The binder, an antibody Fv, covers a surface of a YciI family protein from a Chloroflexota bacterium that comprises a helical stretch and a neighbouring strand and loop. Exposed nonpolar side chains lie there among several acidic ones. All structures and binding effects described here are inferred by computation, not observed in experiments.

Target sequence: MKYILQMIVDESAWQNLTPEQMQPMIDEMERFNDQLRNGGAWVSGEGLDFSSNAKTVRVTDGERTVTDGPYGSAQEQLGGLWIIEAESIDDAVRWAKQVPMTNGSIEVRGLVPEE

Starting design: VH: QVQLQESGPGLVKPSETLSLTCTVSGGSIRSSYYYWGWIRQPPGKGLEWIGSIHKSGKTYYNPSLKSRVTISVDTSKNQFSLKMNSMTAADTAVYYCAREMIWLTSSRRHPHSVLTHYWGQGTLVTVSS VL: QSALTQPPSVSGAPGQRVAISCTGSSALIGEDNDVHWYQQLPRTAPKLLIYGNNKRLSGVPDRFSGSQSGTSASLVITGLQPEDEADYFCQSNDKDTDAIVFGTGTKVTVL

This is the structural model for those sequences.
Amino acid sequence: MKYILQMIVDESAWQNLTPEQMQPMIDEMERFNDQLRNGGAWVSGEGLDFSSNAKTVRVTDGERTVTDGPYGSAQEQLGGLWIIEAESIDDAVRWAKQVPMTNGSIEVRGLVPEE
Amino acid sequence: QVQLQESGPGLVKPSETLSLTCTVSGGSIRSSYYYWGWIRQPPGKGLEWIGSIHKSGKTYYNPSLKSRVTISVDTSKNQFSLKMNSMTAADTAVYYCAREMIWLTSSRRHPHSVLTHYWGQGTLVTVSS
Amino acid sequence: QSALTQPPSVSGAPGQRVAISCTGSSALIGEDNDVHWYQQLPRTAPKLLIYGNNKRLSGVPDRFSGSQSGTSASLVITGLQPEDEADYFCQSNDKDTDAIVFGTGTKVTVL
Repeated sequence: MKYILQMIVDESAWQNLTPEQMQPMIDEMERFNDQLRNGGAWVSGEGLDFSSNAKTVRVTDGERTVTDGPYGSAQEQLGGLWIIEAESIDDAVRWAKQVPMTNGSIEVRGLVPEE
Repeated sequence: QVQLQESGPGLVKPSETLSLTCTVSGGSIRSSYYYWGWIRQPPGKGLEWIGSIHKSGKTYYNPSLKSRVTISVDTSKNQFSLKMNSMTAADTAVYYCAREMIWLTSSRRHPHSVLTHYWGQGTLVTVSS
Repeated sequence: QSALTQPPSVSGAPGQRVAISCTGSSALIGEDNDVHWYQQLPRTAPKLLIYGNNKRLSGVPDRFSGSQSGTSASLVITGLQPEDEADYFCQSNDKDTDAIVFGTGTKVTVL
């Protein structure tokens, strides 16, 4: 069964990094991705741009508007995601515990099954 | 530490295809945060970006070279490659492979900004009969 | 079309100040494009010097500084030293095509 792992972080920890500081963070993340591959759990994974660079389309009673920035004003924002193959939500949570991060959240949710 | 090494022929005849390979050691080509690029420099002249490839296989090419360039990645060998068709004397240059880091900033409105932190040593390719 | 233009050469005596301009279209230099600078010593690969318009890479002397205003960027070397004799290139990304664009290059000569 497939699960999404959503990495939710305070983006301020990323916004002022030098190339030298980014290197080890990227390396740790790629090591986790390799663990997913070696465990047969990897489906896909992507990092996201900063939420300040997003655009949001809102639909209210059929009316569409476009605003700059993220969906909401929360300090934490979606920073990346994985789609993984796991036997259960508890197995997916075991993978989520291994994401290299100091602060933030990983939200684990099952995908609607394909026929 | 990450190292990049170009390999391929140093001499190519006019109209033939250049084929170069870059071997990556000390790091993985599979990162979602890096692009893998080719840049050339004719002797005594400036730098010209040729193209870049992501681990996904997505490529970006210099519009002026796009019609005759193919960049590919082989993740099993930790390598990426350049093919350039229809070589002429104007294509004589030092060819560099490079790792391009995605440059993220909260003030950026352009989603595909990169900087080039690591370069290979370069290989001279001469186009001559 | 999309080009970053630099002067072909600049020169100065040791201890002097030199400035290298980098100009381009609004697709190449602006509020939403960062300019990076590379130093290339003779017979070597370029190396990153300044990133994000004005930030020095670790180990780069503070006599190197960068700036960006409008559609122009500048690299300034104060207290010019003999070892600063090199070629210097600016670089940005074209926001319309995603192409990586290097400047035409500037040779700095120390007199």

Binder residues are marked HC (heavy chain) or LC (light chain), and unmarked residues belong to the target. Numbering is sequential along each chain. Initially, CDR-H1 lies against I26 and E30, CDR-H3 reaches from P19 and Q23 to F50 and N53, and the light chain meets T18, P19 and E20. Each variant is built on the working design, the best so far.

## Variant 1: HC Y33P

Benchmarked against the starting design, HC Y33P ranks lower for predicted binding. The CDR-H1 tyrosine packs on I26, whereas the proline variant cannot be placed on the target with confidence. Proline shortens the side chain and constrains the backbone, and either could be responsible. The change is dropped.

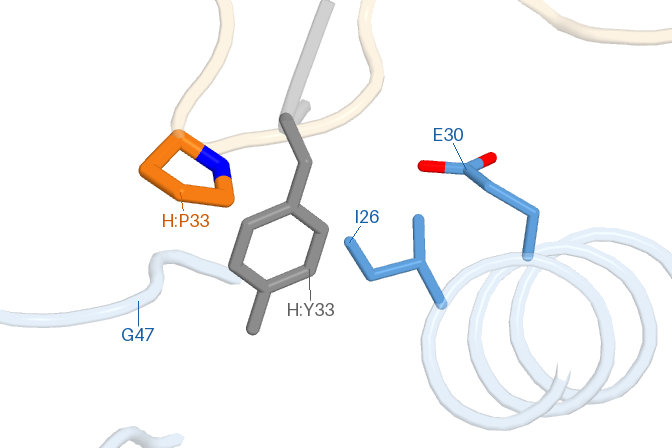
HC Y33P near I26, E30 and G47, with the old side chain gray, the new one orange and target residues blue. Here and below, any dashes link polar atoms that lie close in one sampled model; a bond that most other predictions lack is treated as absent in the text.

## Variant 2: HC R109K

With HC R109K in place, predicted binding stays about level. The CDR-H3 arginine only grazes N53, and lysine keeps the positive charge but finds no stable partner. Little seems to depend on this peripheral contact, and arginine is retained.

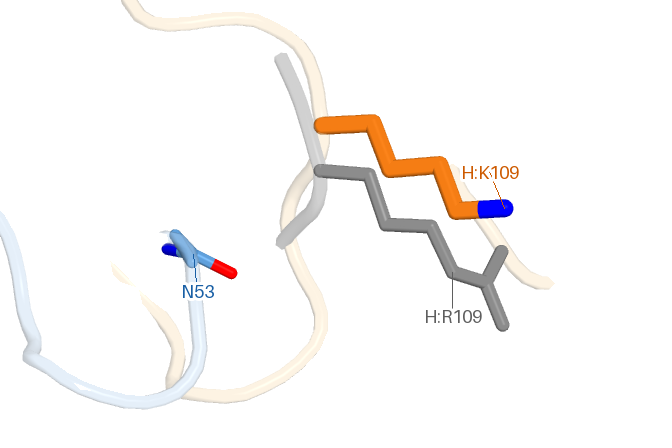
HC R109K shown with N53.

## Variant 3: HC H117M

HC H117M greatly improves predicted binding to the target. The histidine, at the base of CDR-H3, just brushes P19, while methionine packs on both P19 and E20. Its flexible, nonpolar chain plausibly fits the proline ring and the aliphatic part of the glutamate better.

Contacts also shift further along the helix. HC Y34 gains packing on Q23 and a hydrogen bond to D27, and HC R99 forms a salt bridge with D27, while HC S32 loses its backbone hydrogen bond to E30. The benefit may therefore extend beyond local packing. HC M117 enters the working design.

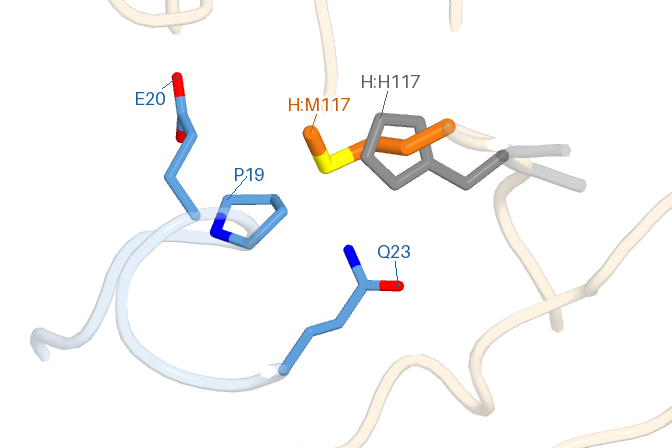
HC H117M beside P19, E20 and Q23.

## Variant 4: HC S106P

Carrying HC S106P, the binder is predicted to bind much like the working design. Serine at this CDR-H3 position makes only marginal contact with N53. Proline packs on Q15 and F50 and forms a backbone hydrogen bond to S52, while LC Y51 loses its packing on T18. The new contacts bring no clear net gain, and serine stays.

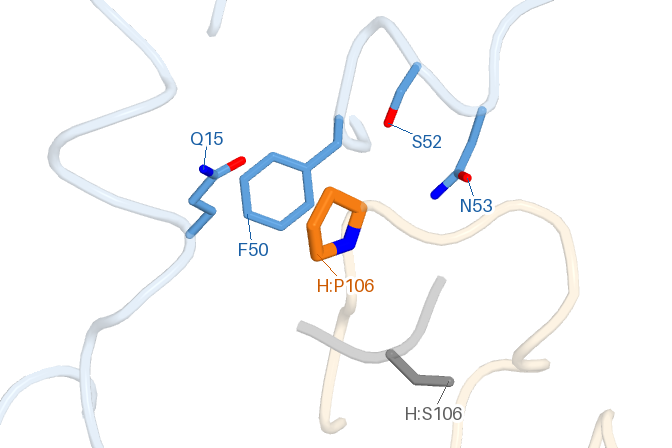
HC S106P with Q15, F50, S52 and N53, the old binder superimposed on the new pose.

## Variant 5: HC M101F

Set against the working design, HC M101F ranks higher for predicted binding. Both side chains pack on P19, M22, Q23 and I26 from CDR-H3. Phenylalanine is less flexible and may fit this largely nonpolar patch more snugly, although the contacts alone do not explain the gain. It comes despite the loss of packing by HC Y118 on Q23, LC Y51 on T18 and LC L57 on P19. HC F101 is carried forward.

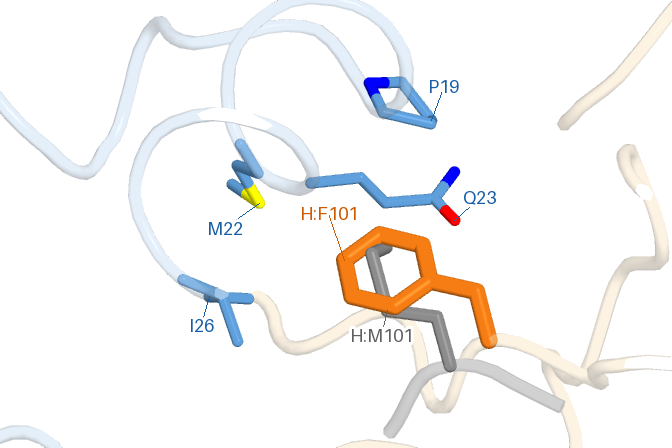
HC M101F against P19, M22, Q23 and I26.

## Variant 6: HC S32Y + LC S58Y

With HC S32Y + LC S58Y in place, predicted binding falls. In CDR-H1, the serine lightly contacts E30 and E46, and tyrosine only E46. In CDR-L2, the backbone hydrogen bond to E20 survives the change. Neither ring adds packing, and HC S106 loses a backbone hydrogen bond to S52 that it makes in the working design. The cost cannot be assigned to either change, and both are dropped.

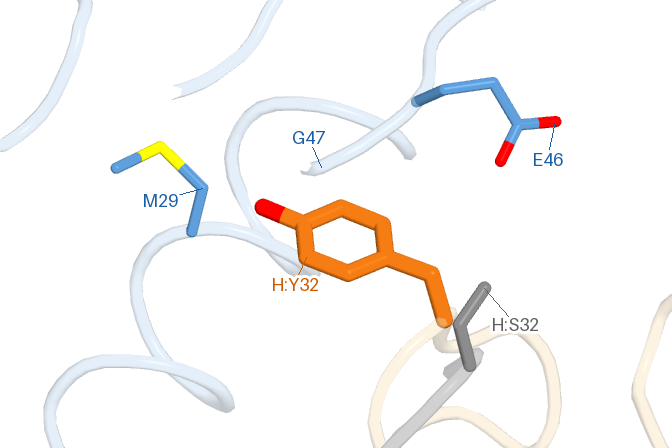
HC S32Y near M29, E46 and G47.

## Variant 7: HC Y34N

HC Y34N impairs predicted binding to the target. This CDR-H1 tyrosine packs on Q23 and I26 and hydrogen-bonds to D27 and the Q23 backbone. Asparagine offers only a hydrogen bond to Q23, probably being too short and polar to span the same surface.

HC R99 trades its hydrogen bond to Q23 for packing, and HC W103 loses P19. New contacts from HC R108 to the S52 backbone and D68 do not appear to compensate, so tyrosine stays.

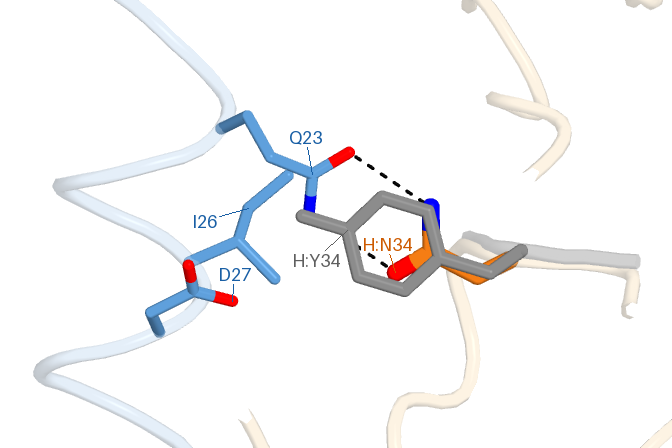
HC Y34N beside Q23, I26 and D27.

## Variant 8: HC L115S + HC Y118N

Carrying HC L115S + HC Y118N, the binder is predicted to bind far worse than the working design. Both positions lie late in CDR-H3. Leucine packs on P19, where serine holds no lasting contact, and both tyrosine and asparagine merely skim Q23.

HC Y34 also loses both its hydrogen bonds, and HC F101 its packing on Q23. The two larger side chains may help support the neighbouring contacts, but their separate contributions are unresolved. Neither change is kept.

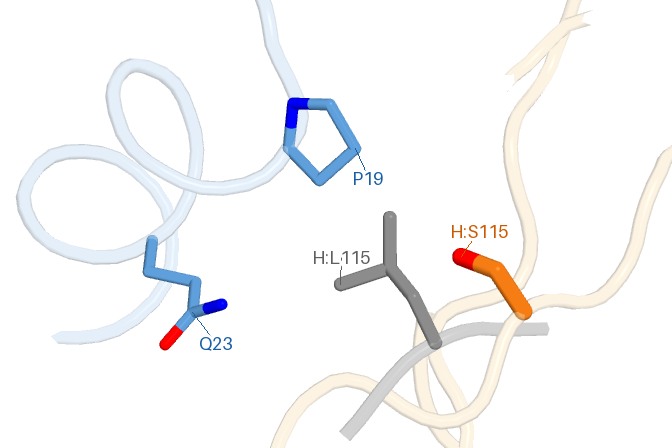
HC L115S shown with P19 and Q23.

## Variant 9: HC F101L + HC R109K

Benchmarked against the working design, HC F101L + HC R109K ranks about equally for predicted binding. Leucine keeps P19 and Q23 but gives up M22 and I26, and neither residue at HC 109 engages the target steadily. Elsewhere, HC Y33 gains packing on G47, HC Y118 packs on Q23 and HC S106 hydrogen-bonds to Q15.

These gains may offset the reduced coverage, so an aromatic ring at HC 101 does not seem essential. The working design is unchanged.

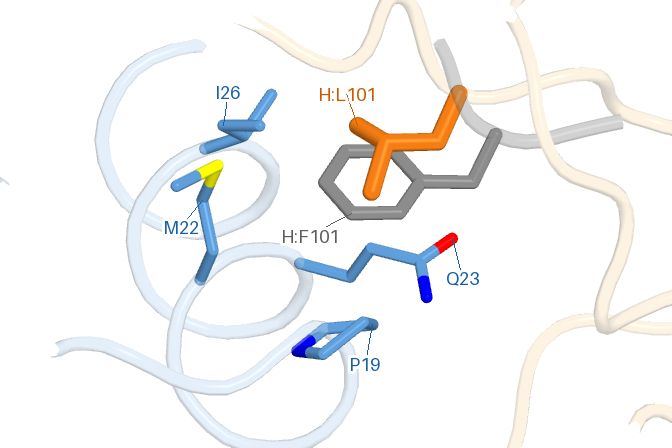
HC F101L against P19, M22, Q23 and I26.

## Variant 10: HC W103M + HC S106P

With HC W103M + HC S106P in place, predicted binding rises. In CDR-H3, tryptophan packs on P19 alone, while the more pliable methionine also reaches M22. At HC 106, serine by now packs on Q15 and F50 and makes the backbone hydrogen bond to S52, and proline preserves all of these.

The proline's neutral result in variant 4 hints at a role for methionine, but that comparison used a different background and HC W103M is not tested alone. Both changes are carried forward.

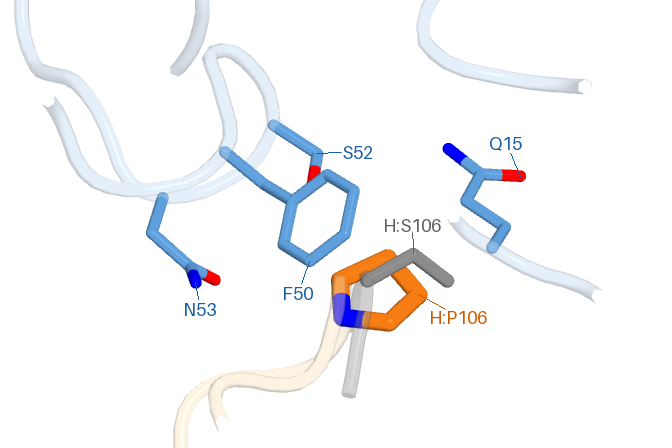
HC S106P beside Q15, F50, S52 and N53.

## Variant 11: HC G26M + LC Y51N

The pair HC G26M + LC Y51N weakens predicted binding. The CDR-H1 glycine lies at the edge of contact with R31, and methionine makes no persistent contact. In the light-chain framework, both tyrosine and asparagine pack on P19. Lost glycine flexibility or a smaller, more polar cover for P19 could matter, but the contacts do not settle the cause. Both changes are dropped.

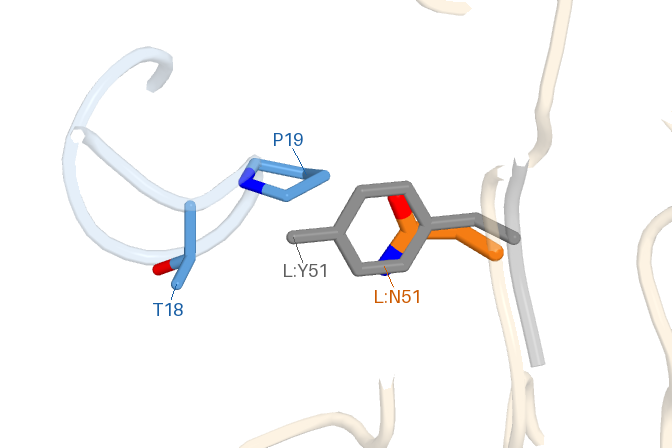
LC Y51N near T18 and P19.

## Variant 12: HC T105I

Carrying HC T105I, the binder is predicted to bind better than the working design. This CDR-H3 position keeps its backbone hydrogen bond to N53. HC P106 loses its bond to S52, but HC S107 gains backbone hydrogen bonds to S52 and N53 and a side-chain bond to S52.

Isoleucine makes no new contact itself, so replacing the hydroxyl with a nonpolar group may act by settling the loop against the target. HC I105 joins the working design.

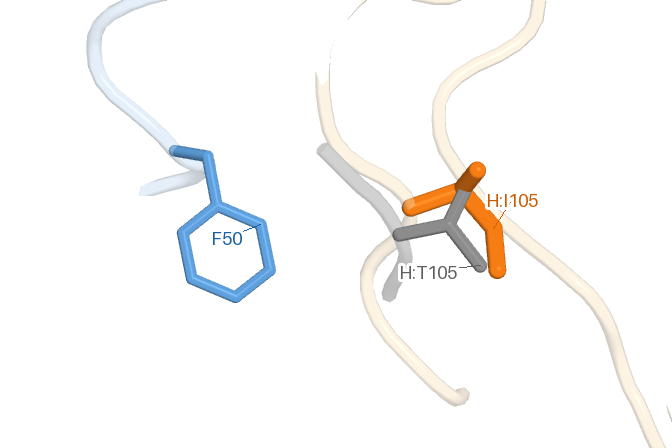
HC T105I shown with F50.

## Variant 13: HC I105V

Compared with the working design, HC I105V ranks about equally for predicted binding. The backbone hydrogen bond to N53 persists. Valine is close to threonine in shape yet matches isoleucine, which suggests that nonpolar character matters more here than length. Isoleucine is retained.

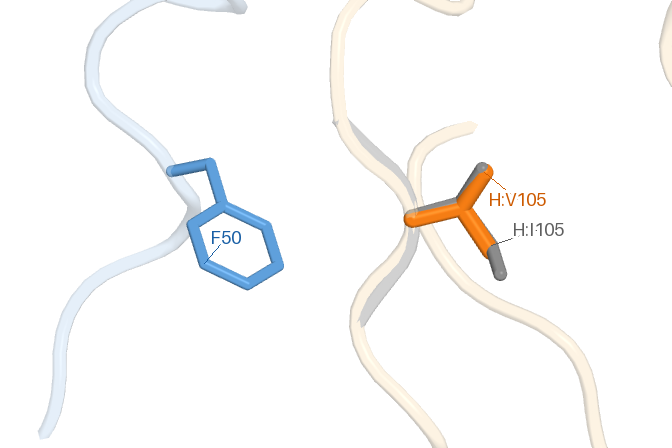
HC I105V shown with F50.

## Variant 14: HC R30P + HC L104I

With HC R30P + HC L104I in place, predicted binding falls. The CDR-H1 arginine forms a salt bridge with D34, although it also lies near the like-charged R37. Proline removes both interactions and only brushes E30 and R37. In CDR-H3, isoleucine keeps leucine's packing on F50 and adds D49.

The loss comes despite new hydrogen bonds from HC S28 to D34 and HC S31 to E30, and a salt bridge from HC K55 to E46. The missing arginine bridge or an altered loop shape could be responsible, but neither change is isolated. Both are dropped.

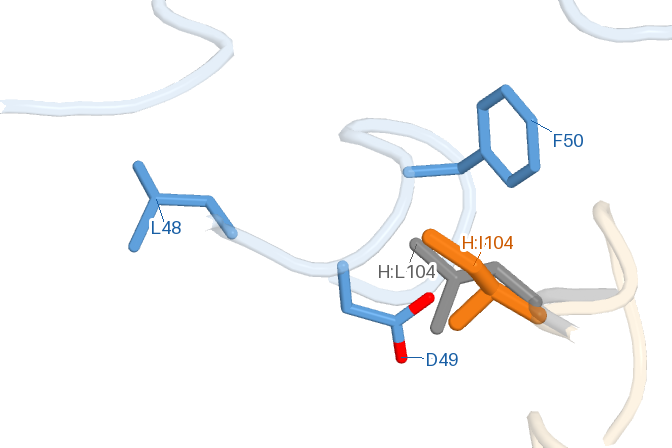
HC L104I beside L48, D49 and F50.

## Variant 15: LC S58N

LC S58N leaves predicted binding essentially unmoved. Like serine and tyrosine, asparagine supports the backbone hydrogen bond from CDR-L2 to E20, as expected for a contact that does not use the side chain. Serine stays.

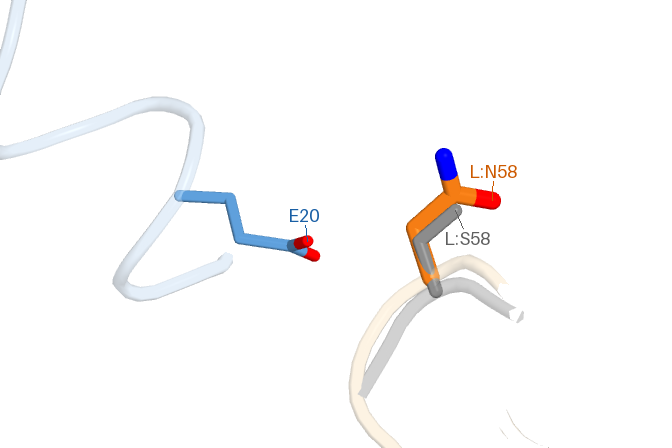
LC S58N next to E20.

## Variant 16: HC I105L

Carrying HC I105L, the binder is predicted to bind much like the working design. The backbone hydrogen bond to N53 is again preserved. The similar results for leucine, valine and isoleucine point to a preference for an aliphatic side chain, whatever its branching. Isoleucine remains.

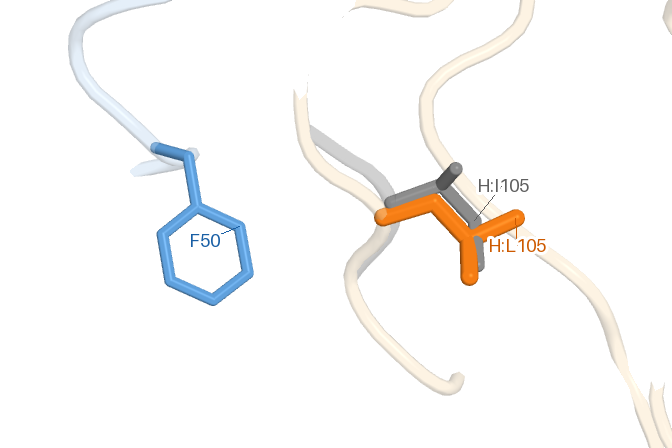
HC I105L shown with F50.

## Variant 17: HC Y33M

Benchmarked against the working design, HC Y33M ranks about equally for predicted binding. Methionine packs on I26 as tyrosine does, and HC L104 gains packing on D49. Taken with the proline result, this suggests that the position needs nonpolar reach and an ordinary backbone more than a ring or hydroxyl. Tyrosine is kept.

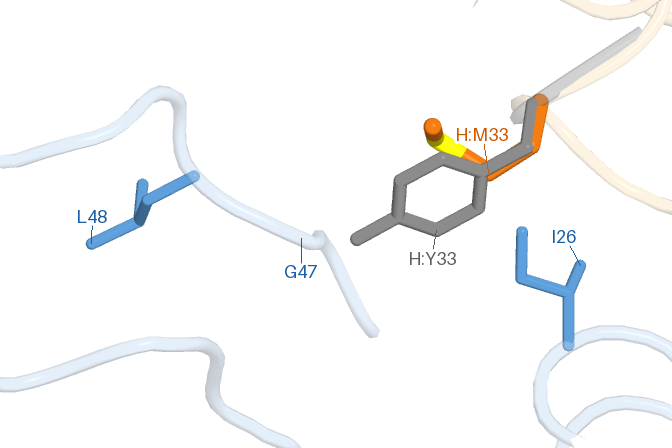
HC Y33M near I26, G47 and L48.

## Final design and interface preferences

The best design overall is variant 12, which carries HC M101F + HC W103M + HC T105I + HC S106P + HC H117M. Its predicted binding is far better than that of the starting design, and its interface is modelled with confidence.

Final design: VH: QVQLQESGPGLVKPSETLSLTCTVSGGSIRSSYYYWGWIRQPPGKGLEWIGSIHKSGKTYYNPSLKSRVTISVDTSKNQFSLKMNSMTAADTAVYYCAREFIMLIPSRRHPHSVLTMYWGQGTLVTVSS VL: QSALTQPPSVSGAPGQRVAISCTGSSALIGEDNDVHWYQQLPRTAPKLLIYGNNKRLSGVPDRFSGSQSGTSASLVITGLQPEDEADYFCQSNDKDTDAIVFGTGTKVTVL

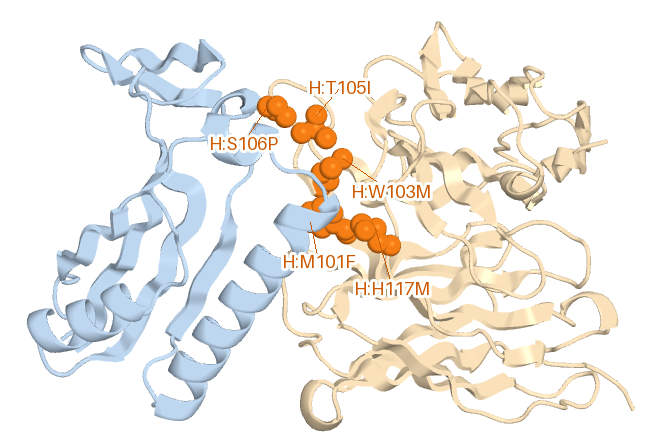
The final complex, with the target pale blue, the binder pale orange and side chains that differ from the start as orange spheres.

The predictions favor nonpolar cover over P19, M22 and I26. Methionine at HC 117 gives the largest single gain and surrounds P19 together with HC F101, HC M103, HC L115 and LC Y51. Leucine appears tolerable at HC 101, as does methionine at HC 33. Along the helix's polar residues, the favored design has HC Y34 and HC R99 bonding to Q23 and D27, and HC R30 pairing with D34.

At the target loop, the predictions favor an aliphatic residue at HC 105, with HC L104 and HC P106 packing on F50. Backbone groups of HC I105, HC S107 and HC R108 provide hydrogen bonds in the S52–N53 region, and HC H112 bonds to D49. HC 109 and LC 58 accept conservative changes.

The predictions disfavor proline at HC 33, asparagine at HC 34 and, most strongly, small polar residues at HC 115 and HC 118 together. The pairs HC S32Y + LC S58Y, HC G26M + LC Y51N and HC R30P + HC L104I are also disfavored, though their individual effects remain unknown.